The target is a PhnB-like domain-containing protein from Actinomycetes, and the binder is an 86-residue minibinder.

Target sequence: MSAGHVTVTPFLWFDANAEEAIERYLSVFDDAELLSEQRHPDGSLFIGEISVQGQRLTLMNGGPRVCLTDAFSLAVGVETQQEVDTISDGLIAGGGRQGRCGWLVDAFGLSWQVVPTALHRLLGDPDREAAGRAQAAMMAMDRLSIRDLEEAFAARTN
Starting binder: SREEYLRSLEENATVASLVLTVYRVFGKMKGLGMEEAVKRYKRRLKRIVQLYYAGKISIREFKRRAVKLLREVMEDYMRTARRLGR

This is the structural model for those sequences.
Amino acid sequence: MSAGHVTVTPFLWFDANAEEAIERYLSVFDDAELLSEQRHPDGSLFIGEISVQGQRLTLMNGGPRVCLTDAFSLAVGVETQQEVDTISDGLIAGGGRQGRCGWLVDAFGLSWQVVPTALHRLLGDPDREAAGRAQAAMMAMDRLSIRDLEEAFAARTN
Amino acid sequence: SREEYLRSLEENATVASLVLTVYRVFGKMKGLGMEEAVKRYKRRLKRIVQLYYAGKISIREFKRRAVKLLREVMEDYMRTARRLGR
């Protein structure tokens, strides 16, 4: 009996710009592939499927009846500040916006969280006062700064 | 404005069309075992796109660089396909 026959894939609804969203995600992420595309007779995209850092995503041009909200987001774990900045800038370009605490809405209405792995380490540290300072610093940020989080964590009162 | 919005839509569609065209060739190249070449071409393509999104090159310059890259990719693919198609 096969244990792996059931799959779950995020299925993302766009008004009419799913092809542009696909291009953006392929361009922003290092390990990304175009897996399939289905097009209307006039050549416009209906449904596309991509892989982004090993995560399959399906994108559909479904018209304006439904829109993406920030109730759903994709979390991006990264190691470096350059990755935070480059990925965030790429997703925002052309109509997105930077939100708080590492959240953003991309140019196509999809919400993301771009979070350095350092944040999890600092917030989970046994020194609860230092972790509390890192958390407070995070809560005051829009785009997350690894250096500022580490400085807040390490801050001394004497 | 409506004019800026319409221009943006046209430019985005142009970028997407060229990039996805290159990615279709990447798919064919991977079918021939050209994964390392695809990695190199992907890096070059992403650099061109990133410069465009950063506002550092115009849509005209983007098109020139993307078409040049597409030509190189196609030539590499066709040369390899002929060699293997024997």

The structures described here are computer models, and the effects on binding are likewise estimated from predicted interfaces; none of it has been measured.

The first mutant carries two substitutions in binder helix 2, S17→T and R24→F. In the starting design, S17 only grazes the target's E19. R24 does more: it lies against the target's E37 and forms a salt bridge with it, although the target's R39, also positive, is close by. The double mutant is expected to reduce affinity greatly, and the starting design remains the current lead. The model gives no dependable placement for either new side chain, so there are no new contacts to read. A likely factor is that phenylalanine has no charge to offer E37, but S17→T changes at the same time and its share is unknown.

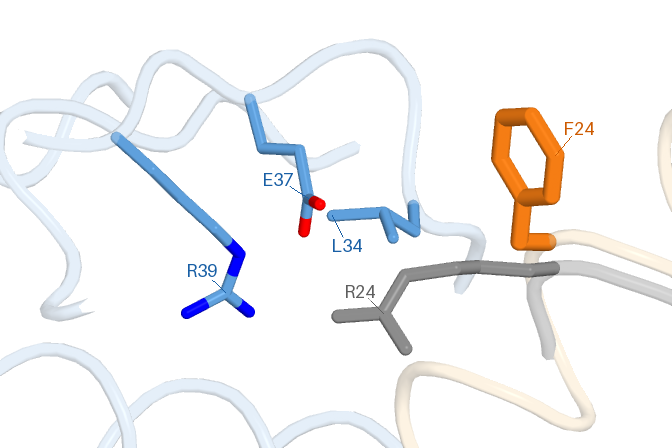
Close-up of R24→F, with the old side chain in gray, the new one in orange and target residues L34, E37 and R39 in blue. These views use one predicted model apiece and draw its polar contacts as dashes; the text goes by what most predictions agree on, which may be fewer bonds.

The next mutant combines Y23→W with R24→H, neighbors in binder helix 2. Y23 sits against the target's L26 and L34, and its side chain hydrogen-bonds to the backbone of L26. R24 holds the salt bridge to the target's E37. Together the two substitutions are expected to reduce affinity greatly, so the current lead is kept. Neither new residue is placed reliably. Histidine is mostly uncharged at neutral pH, which probably weakens the pairing with E37, while tryptophan is bulkier than tyrosine and may not suit the same space. The pair cannot be separated here.

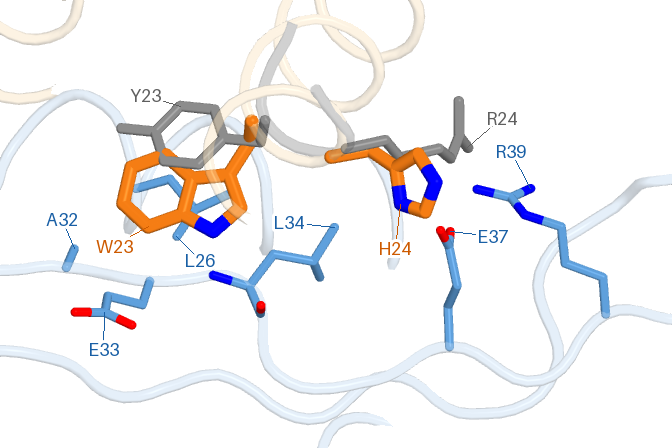
Close-up of Y23→W and R24→H laid onto the earlier design's pose, with target residues L26, A32, E33, L34, E37 and R39.

Another double mutant pairs A13→Y, in the loop before binder helix 2, with Y23→V. A13 makes only slight contact with the target's E20, whereas Y23 has its hydrogen bond to the backbone of L26 and its contact with L26 and L34. This mutant, too, is expected to reduce affinity greatly, and the current lead does not change. The predicted pose is too uncertain to show what replaces the old contacts. Valine is greasy but small and has no ring, so it probably fills less of the space beside the two target leucines. The new tyrosine at position 13 could also contribute.

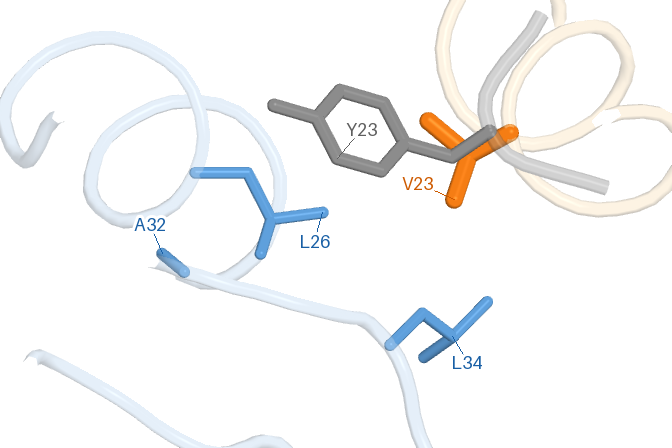
Close-up of Y23→V, with target residues L26, A32 and L34.

R24→Y is tested alone. The arginine being replaced is the one that pairs with the target's E37 and has the like-charged R39 nearby. With no second substitution to share the effect, the mutant is expected to reduce affinity greatly; the starting design is still the current lead. The tyrosine has no trustworthy position in the model. The simplest inference is that its neutral side chain cannot replace arginine's positive charge opposite E37, even though it is large and polar at its tip.

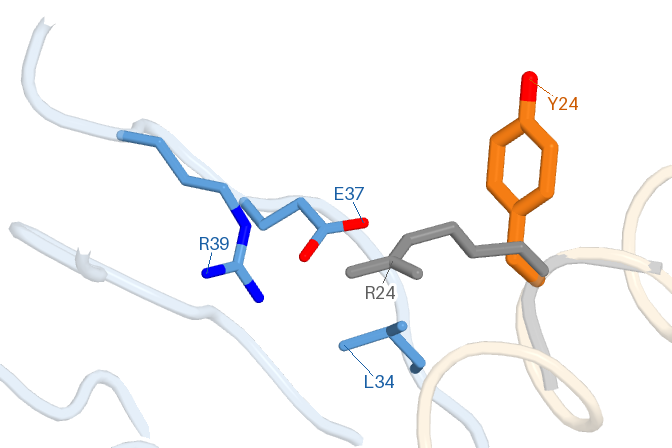
Close-up of R24→Y laid onto the earlier design's pose, with target residues L34, E37 and R39.

A16→L is a single substitution on the face of binder helix 2 that meets the target's first helix in this interface. The alanine is small, yet it touches three acidic target residues, E19, E20 and E23. Enlarging it is expected to reduce affinity greatly, and the mutant is not carried forward. No settled contacts are predicted for the leucine. Its extra bulk is the probable problem, and a greasy side chain also has little to offer a cluster of glutamates.

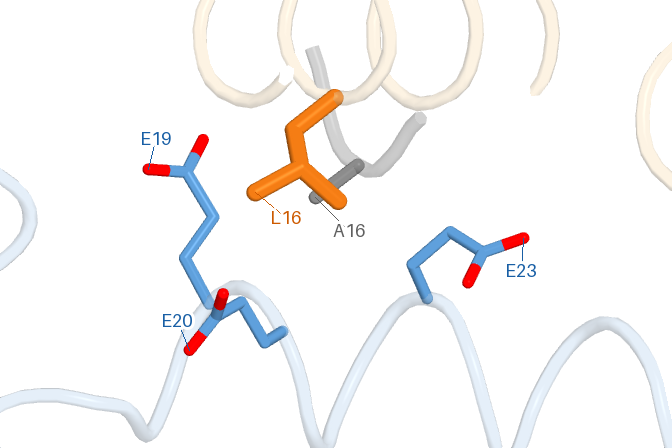
Close-up of A16→L, with target residues E19, E20 and E23.

The next mutant joins V19→Y in binder helix 2 to K42→T in binder helix 3. V19 rests against the target's E23, and K42 uses its side chain to hydrogen-bond to the backbone of the target's A32. The combination is expected to reduce affinity greatly, leaving the current lead in place. Neither replacement has a pose firm enough to interpret. Threonine is shorter than lysine and uncharged, so it may not reach the target backbone; the larger tyrosine at 19 may be crowded. Which substitution matters more is unresolved.

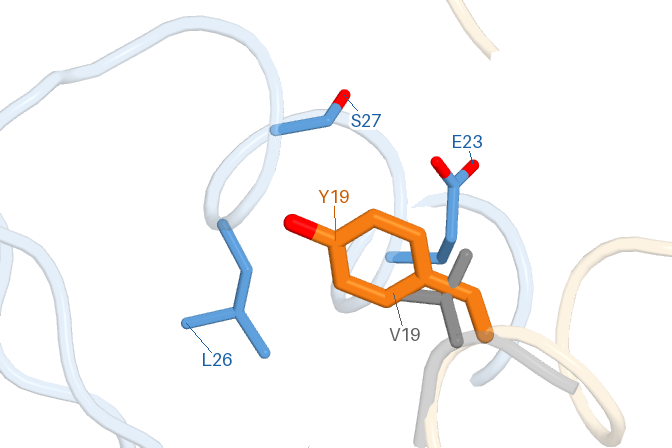
Close-up of V19→Y, with target residues E23, L26 and S27.

N12→G changes a residue at the end of binder helix 1, where the asparagine makes only a glancing contact with the target's E20. This mutant is expected to enhance affinity, and it becomes the current lead. The gain does not come with a visible new contact: G12 has no lasting one with the target, and V15 loses its contact with the target's E23. The contacts therefore do not explain the improvement. Glycine is more flexible than asparagine, but whether that matters here is not shown.

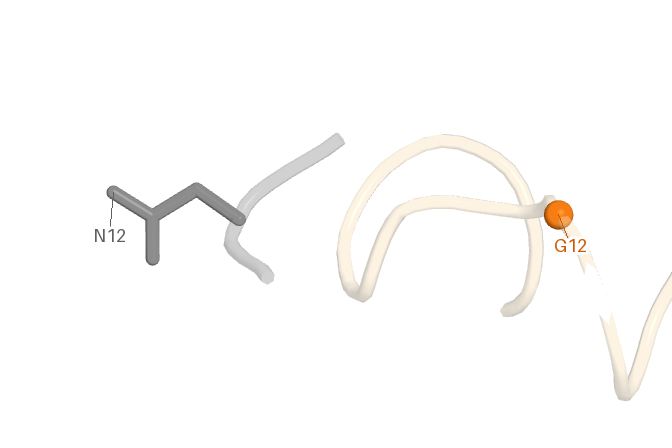
Close-up of N12→G, with the old binder laid onto the new pose and no target residue close enough to be drawn.

On the N12→G background, a double mutant combines A16→G with K30→Y, both in binder helix 2. A16 still touches the target's E19, E20 and E23, and K30 forms a salt bridge with the target's E33. The mutant is expected to reduce affinity greatly, so the current lead stands. This time the new contacts can be read. G16 keeps only a light touch on E19 and E23. Y30 hydrogen-bonds to E33 and lies against it, and the binder's K42 gains a salt bridge with that same glutamate, while L20 loses its contact with E23. The added contacts at E33 evidently do not make up for the change overall. Glycine lacks alanine's methyl group, which may cost contact at 16, but the two substitutions are not tested apart.

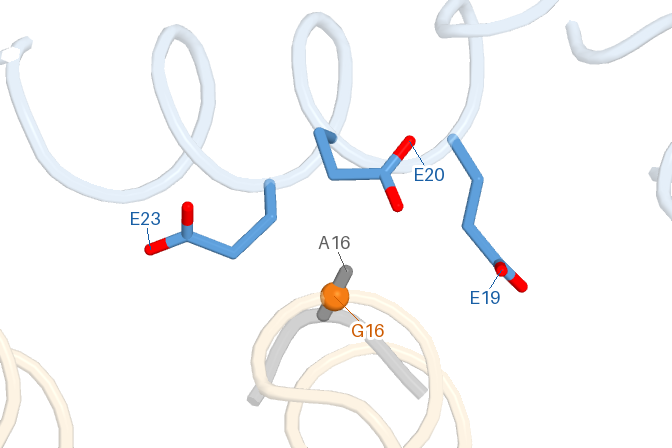
Close-up of A16→G, with target residues E19, E20 and E23.

R24→Y returns, now on the N12→G background. As before, the arginine it replaces has a salt bridge with the target's E37 and sits near the target's R39. The single substitution is again expected to reduce affinity greatly, and the current lead is retained. The tyrosine still lacks a reliable pose. The same result on two backgrounds strengthens the inference that a positive charge facing E37 is worth keeping.

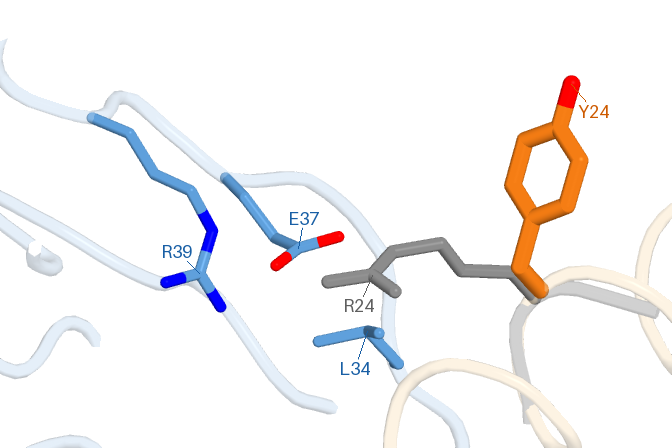
Close-up of R24→Y laid onto the earlier design's pose, with target residues L34, E37 and R39.

S17→T also comes back, this time beside R24→N. S17 has its slight contact with the target's E19, and R24 has its salt bridge with E37. The pair is expected to reduce affinity greatly and is set aside. Neither side chain is placed with confidence. Asparagine is polar but neutral and shorter than arginine, so polarity alone is probably a poor substitute for the charge. S17→T has still not been tried by itself, and its own effect remains open.

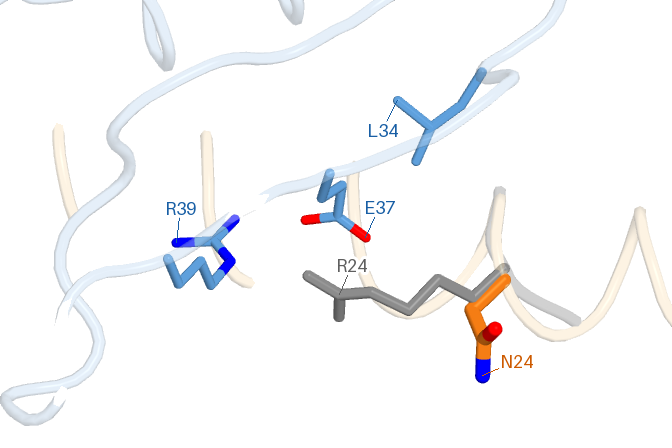
Close-up of R24→N laid onto the earlier design's pose, with target residues L34, E37 and R39.

Y23→M is a single substitution at the tyrosine that touches the target's L26 and L34 and hydrogen-bonds to the backbone of L26. It is expected to reduce affinity greatly, and the N12→G design stays as the current lead. The model does not say where the methionine settles. Methionine is hydrophobic and fairly long, but it is flexible and has no aromatic ring, which is a plausible reason it does not stand in for tyrosine.

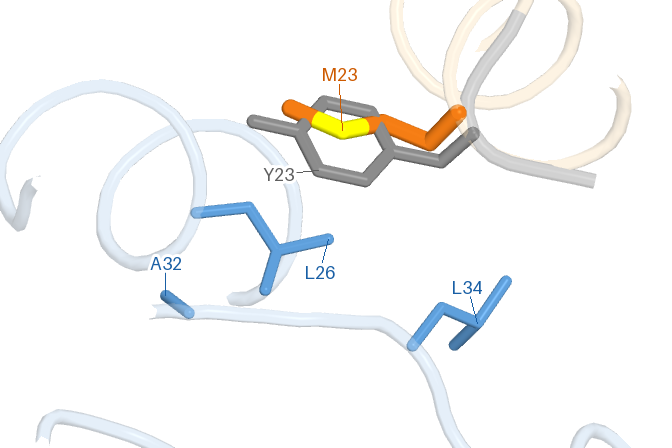
Close-up of Y23→M, with target residues L26, A32 and L34.

A further double mutant makes A16→S in binder helix 2 and K42→E in binder helix 3. The alanine touches the target's E19, E20 and E23; the lysine hydrogen-bonds to the backbone of the target's A32. Together they are expected to reduce affinity greatly, and the current lead is unchanged. No dependable new contacts are available for either position. K42→E reverses a charge near the target's acidic E33, so repulsion is a reasonable suspicion. Serine is only a little larger than alanine, and its part in the loss cannot be isolated.

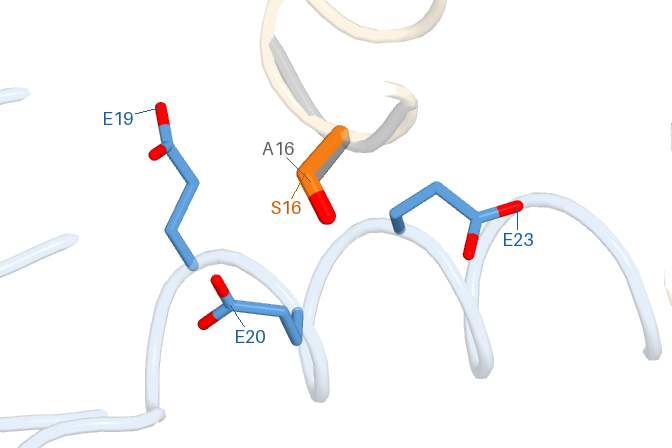
Close-up of A16→S laid onto the earlier design's pose, with target residues E19, E20 and E23.

A16→K puts a positive charge beside the three glutamates that the alanine touches, E19, E20 and E23 of the target. On charge alone it looks attractive. Even so, the mutant is expected to reduce affinity greatly, and the current lead is kept. The lysine's position is not reliably predicted, so no salt bridge can be claimed. Since both leucine and lysine fare badly as single substitutions here, the shared feature of a much larger side chain is the likelier cause.

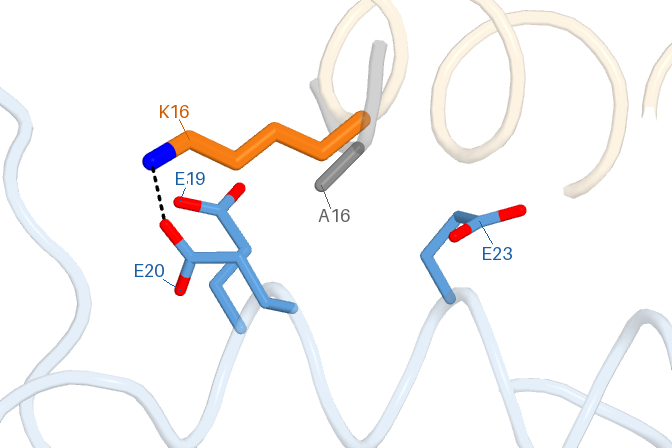
Close-up of A16→K, with target residues E19, E20 and E23.

The next mutant combines F26→Y in binder helix 2 with M78→E in binder helix 4. Neither original residue has a lasting contact with the target. The pair is expected to enhance affinity and becomes the current lead, on top of N12→G. Y26 and E78 do not touch the target steadily either, so the contacts leave the gain unexplained. Both substitutions add polarity to the binder, but any benefit from that is indirect and cannot be assigned to one of them.

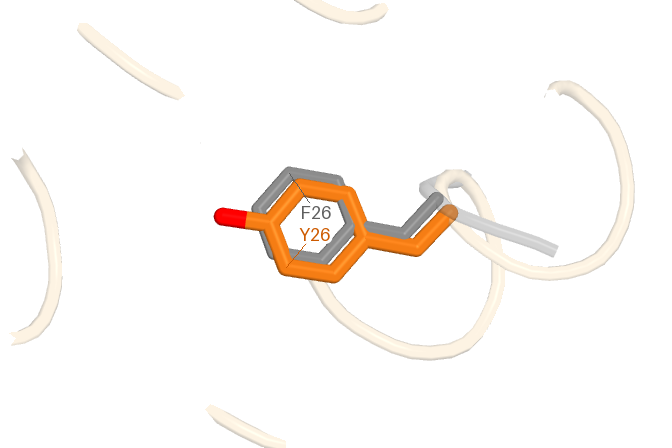
Close-up of F26→Y, with no target residue close enough to be drawn.

Y23→F removes only the hydroxyl group from the tyrosine, which in the current lead touches the target's L26 and L34 and hydrogen-bonds to the backbone of L26. The mutant is expected to leave affinity about the same, so the current lead is not replaced. F23 keeps its contact with both leucines but loses the hydrogen bond. The inference is that the aromatic ring matters more here than the hydroxyl.

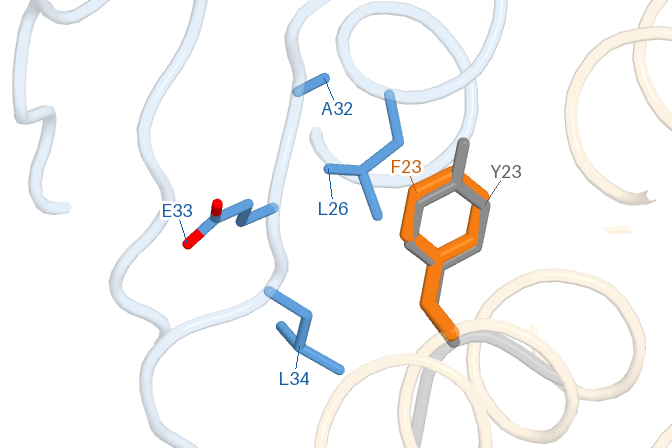
Close-up of Y23→F, with target residues L26, A32, E33 and L34.

The best design overall is therefore the starting binder with N12→G, F26→Y and M78→E, and it is expected to bind far better than the start.

Final binder: SREEYLRSLEEGATVASLVLTVYRVYGKMKGLGMEEAVKRYKRRLKRIVQLYYAGKISIREFKRRAVKLLREVMEDYERTARRLGR

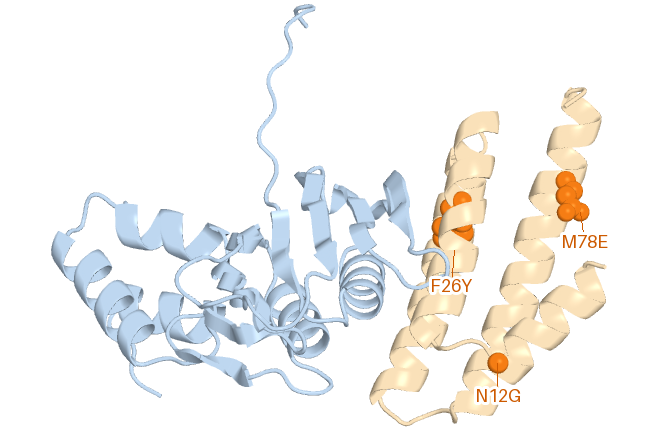
The whole final complex, with the target in pale blue, the binder in pale orange and the side chains that differ from the start as orange spheres.

What the predictions favor is a binder that matches an acidic target surface with a small greasy patch. Binder helix 2 carries most of the interface. Position 16 wants to stay alanine: leucine and lysine each fail alone, while glycine and serine fail only in company, so the case against those two is weaker. Position 23 wants a flat aromatic ring against the target's L26 and L34. Phenylalanine serves about as well as tyrosine, methionine does not, and valine and tryptophan appear only in losing pairs. Position 24 wants arginine opposite E37; tyrosine fails alone twice, and phenylalanine, histidine and asparagine fail alongside other substitutions.

Lysines at 30, 42 and 46 suit the target's E33, the backbone of A32, and D30 respectively. Changes at 30 and 42 are tried only in pairs, and 46 is untested, so keeping these lysines is a sensible default rather than a demonstrated need. The same caution applies to V19, while L20 and Y53, which also touch the target's E23, are never varied. The moves to avoid are bulk at 16, loss of the ring at 23 and loss of the positive charge at 24. The predicted gains come from positions with little or no target contact, so such sites are worth exploring while the main contacts are left intact.